The target is actinorhodin polyketide synthase from Actinomycetes.

Target sequence: MSQFTIDDLKRIMRECAGEDEGVDLDGDIGGVPFDQLGYDSLALLETAARVEREFRVSLPDGLVGDVDTPAAFVAFVNGRFLAQTG

Starting antibody Fv, with its heavy chain (HC) and light chain (LC) each numbered sequentially: VH: QVQLQESGPGLVKPSQTLSLTCSFSGFSIAKRYSPFGWIRQPSGKGLEWLAHIDYDDDKYYNPSLKSRLTISKDTSKNQVSLKITSVTAADTAVYFCARIRYYFRDIKSWGQGTLVTVSS VL: DIQMTQSTSSLSASVGDRVTITCRASQSVGNYLNWYQQKPGKAVKLLIYWYNLRQSGVPSRFSGSGSGTDYTLTISSLQQEDFATYFCQQSYNDFWTFGQGTKLEIK

Modelled complex:
Amino acid sequence: MSQFTIDDLKRIMRECAGEDEGVDLDGDIGGVPFDQLGYDSLALLETAARVEREFRVSLPDGLVGDVDTPAAFVAFVNGRFLAQTG
Amino acid sequence: QVQLQESGPGLVKPSQTLSLTCSFSGFSIAKRYSPFGWIRQPSGKGLEWLAHIDYDDDKYYNPSLKSRLTISKDTSKNQVSLKITSVTAADTAVYFCARIRYYFRDIKSWGQGTLVTVSS
Amino acid sequence: DIQMTQSTSSLSASVGDRVTITCRASQSVGNYLNWYQQKPGKAVKLLIYWYNLRQSGVPSRFSGSGSGTDYTLTISSLQQEDFATYFCQQSYNDFWTFGQGTKLEIK
Repeated sequence: MSQFTIDDLKRIMRECAGEDEGVDLDGDIGGVPFDQLGYDSLALLETAARVEREFRVSLPDGLVGDVDTPAAFVAFVNGRFLAQTG
Repeated sequence: QVQLQESGPGLVKPSQTLSLTCSFSGFSIAKRYSPFGWIRQPSGKGLEWLAHIDYDDDKYYNPSLKSRLTISKDTSKNQVSLKITSVTAADTAVYFCARIRYYFRDIKSWGQGTLVTVSS
Repeated sequence: DIQMTQSTSSLSASVGDRVTITCRASQSVGNYLNWYQQKPGKAVKLLIYWYNLRQSGVPSRFSGSGSGTDYTLTISSLQQEDFATYFCQQSYNDFWTFGQGTKLEIK
């Protein structure tokens, strides 16, 4: 079964807003809050929308708003896959 | 900055109703998907979940206390409240309000706590 | 009713030690296992949720692991500020329960 990975997320994040000079998306960013990576609420919602289209998964805006970090986002997306296939 | 502030009576006599209020600042509970709830801790003892209320007003209560508990949400005052009827000395505790993540179901934020003493 | 058991109520360790705190559920709780830190005079803090996700702002020395009924909180190199009581909690069902707590004392 295909799973959503932190590398998938990093790729999409670069496509949406690009990588800030002071932030290294290639490092271990799993625990770094999105706002410290230069991603505000709107950038995160755009990222989620791209994930929805590419991976064909539903990510309601109300649930995305409480996802603080890349690791939490990956866990959230993978949990949504299981809910859809059940 | 999101803040949770408990307000309670401090001292309550046995058999009375204990009323607690949690006030939120820095966000509106009317526009939040997250649940809110209450936890207590008697002195020197562990944590006990009491109740939580979802965004759509579904309510969940600790089964051992359910007949005595009422949780409510007042979106116009940006407050969540808990009532405990027929209190005894066993209800003496620090009471915490809580903001919960809907999807992950963790208690993301805790209030500072308010002590309630049940004494004659 | 899901009972959460922390078999060690008090644990002594030195600064720099690797510390593990265990939590056992009376039935499987899956990913719905959370860890909290309580210090005297301070608000309770979330450390770990979804069994292994670190809350933002929590130092990287804290980690969670486990599955099913058996879970651990690990502090890889104990610091003086880690003196606290640690609680696990399940949120799998509608009736949430906490472990009784493990008080971590620094030698």

All structures and outcomes here are computed, so experiments could tell a different story.

Q: Round 1 tries HC Y33L+R101K. HC Y33 rests against target G62 and L63, while HC R101 lies against target D66 and forms a salt bridge with D68. Can leucine and lysine stand in?

A: Predicted affinity falls sharply, and the starting design remains the current lead. The variant cannot be placed reliably on the target. Lysine keeps the charge but lacks arginine's flat guanidinium group, and leucine lacks the ring; either loss could matter.

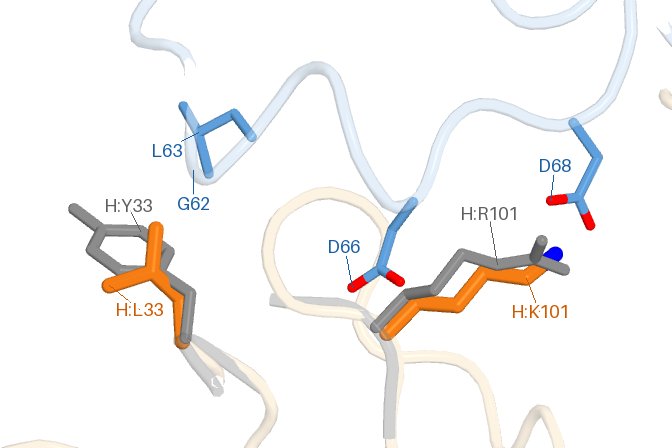
HC Y33L+R101K is laid onto the earlier design's pose, with old side chains in gray, new ones in orange, and target G62, L63, D66 and D68 in blue. Throughout, dashed lines are the polar contacts of just the one model drawn; the description keeps to bonds found in a majority of the models.

Q: HC Y102 touches target L63, and HC Y103 meets target F76 and G79. What does HC Y102F+Y103V do in round 2?

A: It comes out far behind in the prediction, with no dependable binding position. Shrinking a ring to valine is more drastic than removing a hydroxyl, so lost packing on target F76 is a plausible cause.

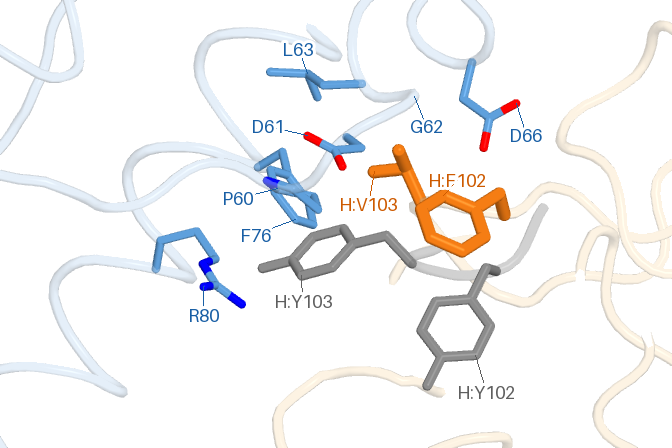
HC Y102F+Y103V is shown with target P60, D61, G62, L63, D66, F76 and R80.

Q: Round 3 brings HC Y60R + LC L53I. HC Y60 has no lasting target contact, and LC L53 sits against A71 and A72 on a target helix. How does the pair fare?

A: The modelled interface deteriorates badly, leaving the antibody's placement uncertain. Isoleucine branches closer to the backbone than leucine and may fit these alanines poorly, although the added arginine could also be responsible.

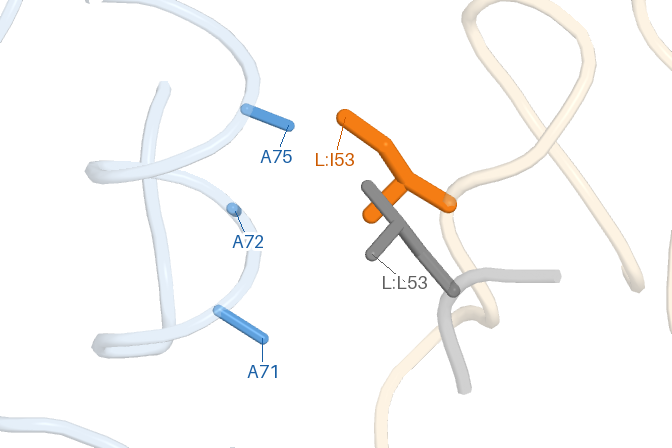
LC L53I appears beside target A71, A72 and A75.

Q: HC K108 forms a salt bridge with target D68, while LC W50 just grazes target A75. What follows from HC K108H + LC W50T in round 4?

A: Predicted affinity is much lower, and no clear pose emerges. Histidine is shorter than lysine and mostly uncharged, so it probably gives up the salt bridge. Removing the bulky tryptophan may also unsettle its loop.

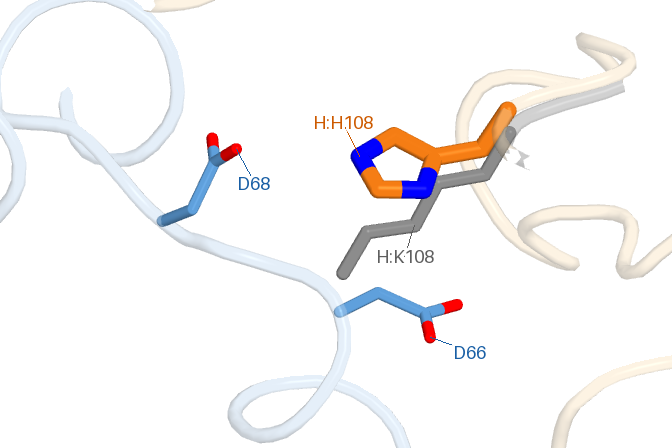
HC K108H is drawn with target D66 and D68.

Q: Round 5 tests LC L53I+W96Y, changing the leucine on target A71 and A72 along with a tryptophan that makes no consistent target contact. Which way does it go?

A: The pair is expected to hurt greatly, and its docking is unresolved. Two different companions now give the same result with LC L53I, which casts suspicion on that mutation without isolating it.

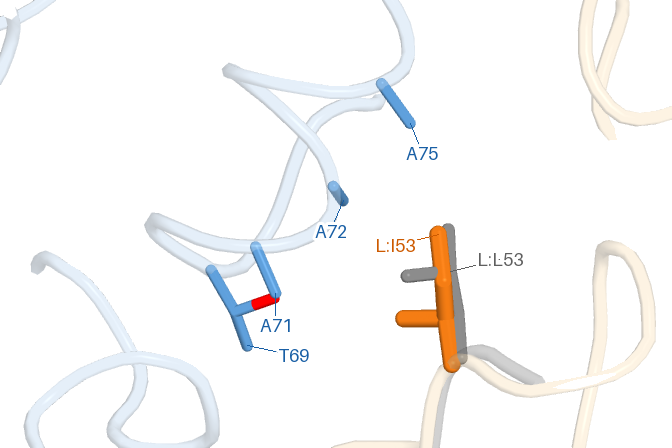
LC L53I is overlaid on the earlier design's pose near target T69, A71, A72 and A75.

Q: In round 6, LC L53I+Q55A changes the same leucine and trims a glutamine that brushes target D68. What happens to predicted affinity?

A: It falls steeply, and there is no trustworthy complex to inspect. A poor fit of isoleucine against the target's alanines remains the simplest inference.

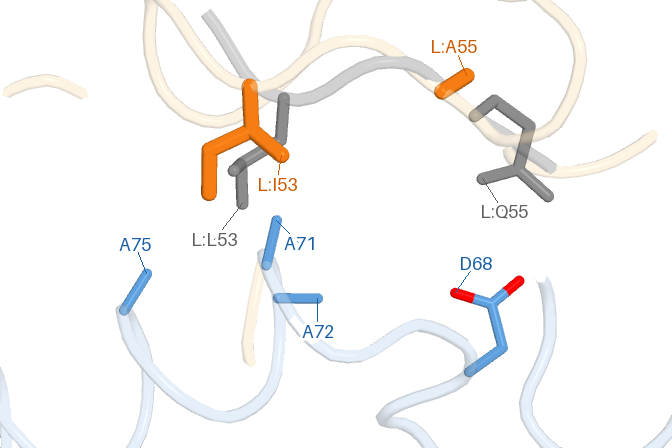
LC L53I+Q55A is shown with target D68, A71, A72 and A75.

Q: Round 7 makes HC R32S+Y102L. HC R32 has no stable contact with the target, while HC Y102 leans on target L63. What do two smaller side chains do?

A: Predicted affinity rises, and this variant becomes the current lead, carrying both mutations forward. Neither new residue holds a steady target contact, and HC Y33 also loses its contact with target L63. The contacts do not explain the gain, and neither mutation can be credited alone.

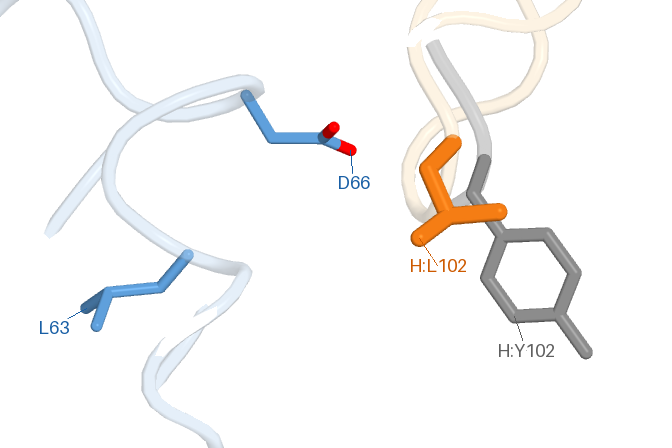
HC Y102L appears with target L63 and D66.

Q: HC K108 pairs with target D68, and the framework residue LC Y49 skims target A72. How does HC K108F + LC Y49K compare in round 8?

A: The prediction puts it far behind the current lead, without a settled pose. Phenylalanine cannot form a salt bridge, and a lysine introduced near an alanine is unlikely to replace that interaction.

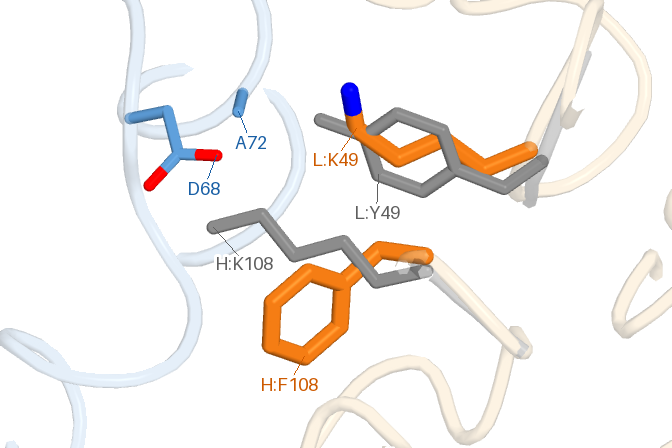
HC K108F + LC Y49K is placed on the earlier design's pose beside target D68 and A72.

Q: In the current lead, HC Y33 lies on target G62 and HC Y103 on target F76. What is the effect of HC Y33Q+Y103H in round 9?

A: Predicted affinity is lower, so both tyrosines stay. HC Q33 only grazes target G62, while HC H103 packs against target D66 and F76 and makes a backbone hydrogen bond to D66. A broad ring may cover the exposed backbone of a glycine better than glutamine does, though the histidine may share the cost.

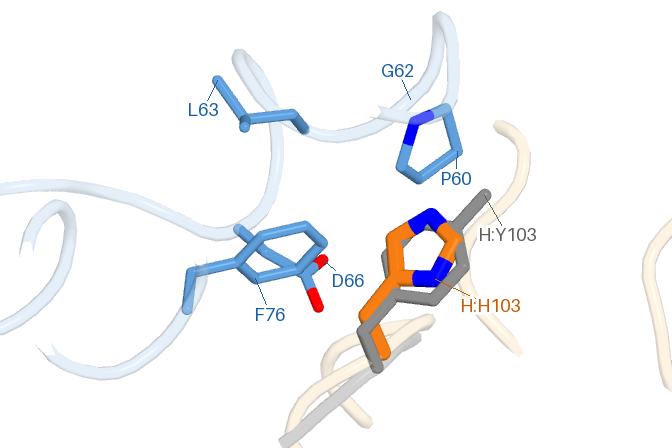
HC Y103H is drawn among target P60, G62, L63, D66 and F76.

Q: Round 10 tries HC R101H+Y103K. HC R101 rests on target D66, hydrogen-bonds to its backbone and forms a salt bridge with D68; HC Y103 contacts target F76. What results?

A: The modelled interface deteriorates severely, with no reliable arrangement of the partners. Histidine probably cannot reproduce arginine's reach and charge, and lysine puts a charge where a ring meets a hydrophobic surface.

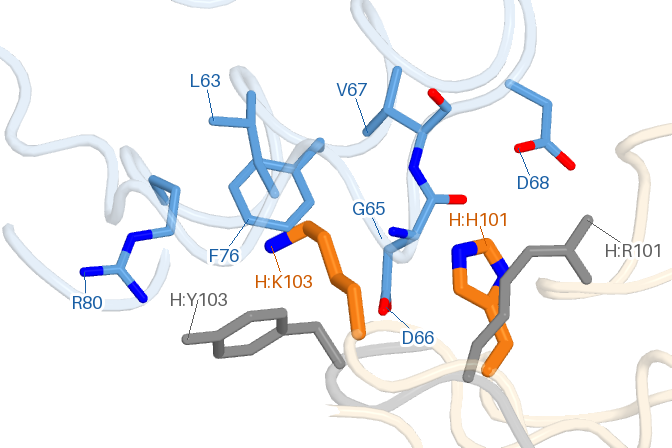
HC R101H+Y103K is laid onto the earlier design's pose with target L63, G65, D66, V67, D68, F76 and R80.

Q: HC L102 has no persistent target contact, and its neighbour HC Y103 sits on target F76. Where does HC L102V+Y103V land in round 11?

A: It comes out far behind in the prediction, and its binding position is unclear. As in round 2, valine may be too short to reach target F76. Two adjacent beta-branched residues could also alter the loop's shape.

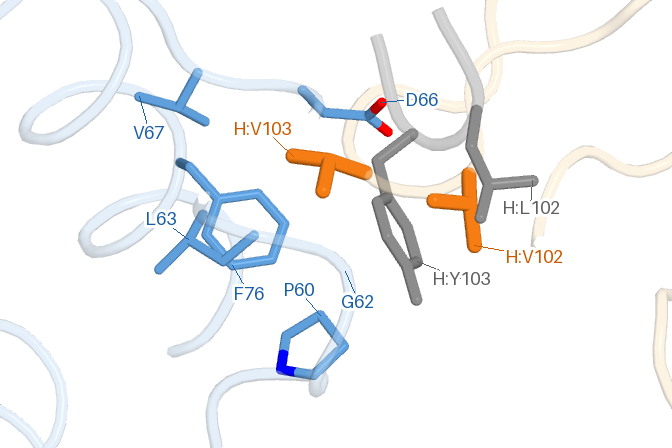
HC L102V+Y103V is shown near target P60, G62, L63, D66, V67 and F76.

Q: Round 12 combines HC K31T + LC Q55A. HC K31 makes no regular target contact, and LC Q55 lightly touches target D68. Is the pair expected to help or hurt?

A: It is expected to help, and both mutations join the current lead. Neither replacement keeps a steady contact with the target, so the contacts leave the gain unexplained. LC Q55A is evidently acceptable here, which points further toward LC L53I as the problem in round 6.

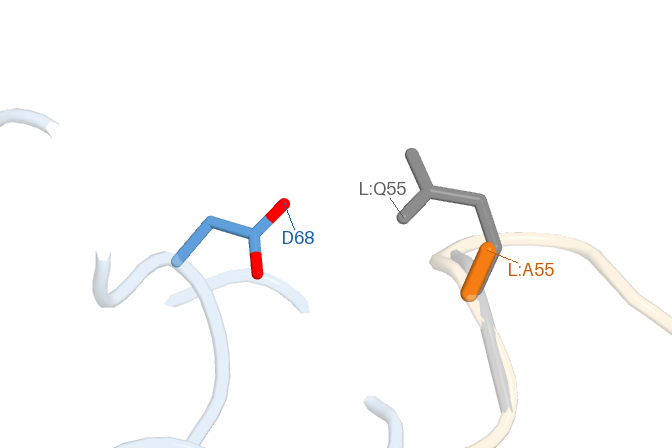
LC Q55A appears beside target D68.

Q: HC R101 engages target D66 and D68, and LC L53 now covers target A71, A72 and A75. What does HC R101K + LC L53I do in round 13?

A: Predicted affinity falls a long way, and no credible pose is found. Charge is preserved at one site and hydrophobicity at the other, which suggests that exact shape matters in at least one of them.

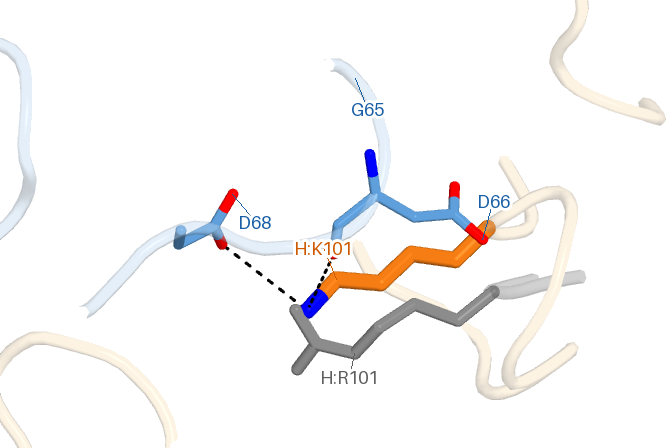
HC R101K is drawn with target G65, D66 and D68.

Q: Round 14 tests HC F104Y + LC S56Q. HC F104 nestles against target D66, A72 and F76, with a backbone hydrogen bond to D66, while LC S56 brushes target G31, P33 and D68. How do larger side chains fare?

A: They are expected to hurt considerably, and the complex is left undefined. Tyrosine's hydroxyl may lack room or a polar partner near target A72 and F76, but the longer glutamine could also crowd the edge of the site.

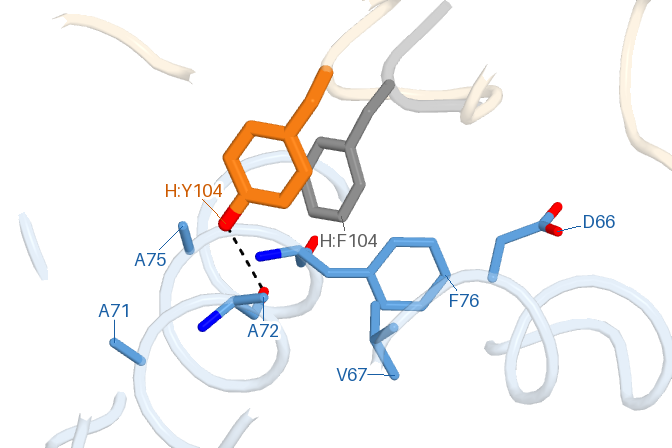
HC F104Y is shown among target D66, V67, A71, A72, A75 and F76.

Q: HC L102 now makes a backbone hydrogen bond to target D66, and LC L53 lies across the target's three alanines. What comes of HC L102I + LC L53N in round 15?

A: Predicted affinity is far lower, with no convincing placement. Polar asparagine is probably a poor match for a patch of methyl groups, and isoleucine might shift the backbone that meets target D66.

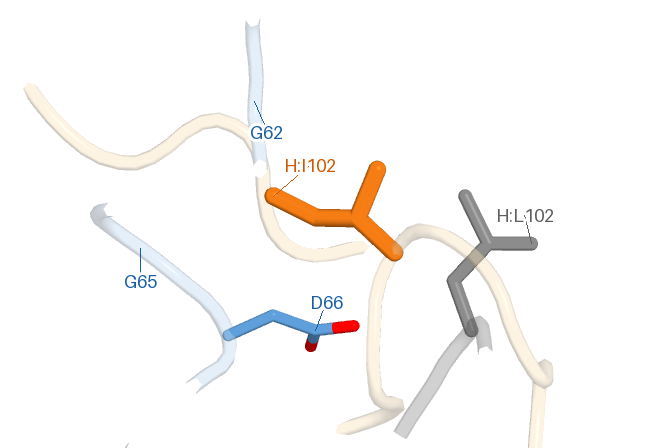
HC L102I appears with target G62, G65 and D66.

Q: Round 16 introduces HC Y33I + LC Y49F. HC Y33 rests on target G62, and LC Y49 makes glancing contact with target D68, T69 and A72. How does the modelled interface respond?

A: It deteriorates drastically, and the pose becomes uncertain. Leucine, glutamine and isoleucine at HC 33 all appear in losing pairs, consistent with a preference for the ring, though the lost hydroxyl at LC 49 may contribute.

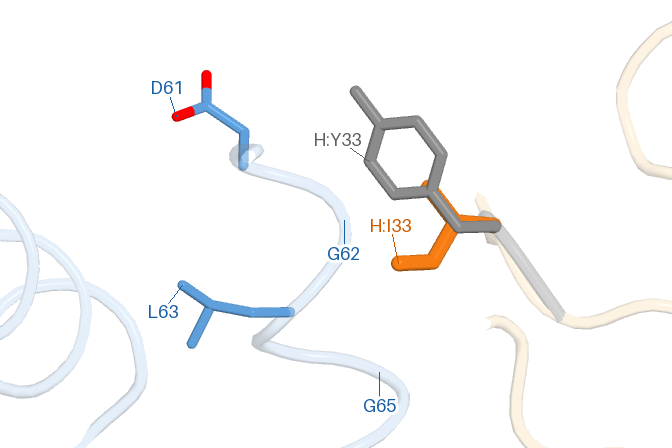
HC Y33I is overlaid on the earlier design's pose near target D61, G62, L63 and G65.

Q: HC L102 bonds through its backbone to target D66, and HC K108 forms its salt bridge with target D68. What is the verdict on HC L102Q+K108A in round 17?

A: The variant comes out behind in the prediction, and the current lead stands. HC Q102 keeps the backbone hydrogen bond, whereas HC A108 has no lasting target contact. The missing salt bridge is the likelier cause.

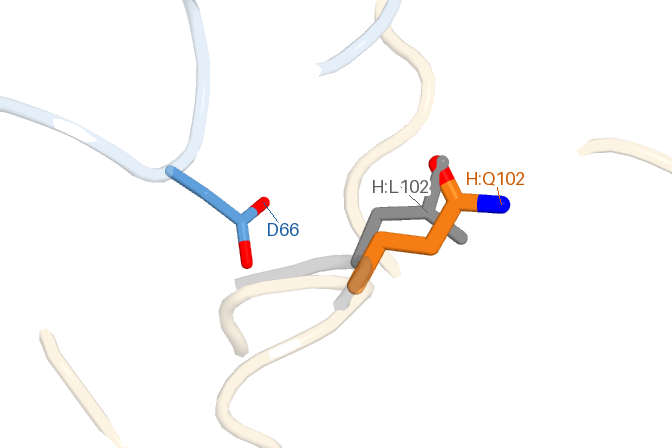
HC L102Q is shown beside target D66.

The best design overall comes from round 12 and carries HC K31T+R32S+Y102L + LC Q55A. Its predicted affinity is much higher than that of the start, and its interface is modelled with moderate confidence.

Final sequence: VH: QVQLQESGPGLVKPSQTLSLTCSFSGFSIATSYSPFGWIRQPSGKGLEWLAHIDYDDDKYYNPSLKSRLTISKDTSKNQVSLKITSVTAADTAVYFCARIRLYFRDIKSWGQGTLVTVSS VL: DIQMTQSTSSLSASVGDRVTITCRASQSVGNYLNWYQQKPGKAVKLLIYWYNLRASGVPSRFSGSGSGTDYTLTISSLQQEDFATYFCQQSYNDFWTFGQGTKLEIK

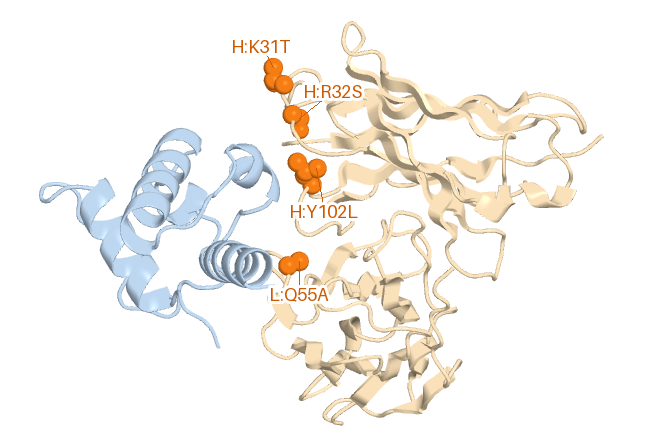
The whole final complex shows the target in pale blue and the binder in pale orange, with side chains that differ from the start as orange spheres.

The predictions favor a binder whose third HC binding loop serves both the target's acidic residues and the hydrophobic surface beside them. Arginine at HC 101 and lysine at HC 108 pair with target D68, while the backbone of HC 102 to 104 hydrogen-bonds to target D66. Tyrosine at HC 103 covers target P60, G62, D66 and F76, and phenylalanine at HC 104 meets target D66, A72 and F76. Around this core, the favored residues are tyrosine at HC 33 on target G62 and leucine at LC 53 on target A71, A72 and A75.

Because every mutation comes paired with another, these preferences are inferences. The predicted gains accompany smaller side chains at HC 31, 32 and 102 and at LC 55, with the main contact residues left intact. The predictions argue against removing either positive charge at target D68, swapping HC R101 for lysine, replacing the rings at HC 33 and 103, adding a hydroxyl at HC 104, or putting isoleucine or asparagine at LC 53.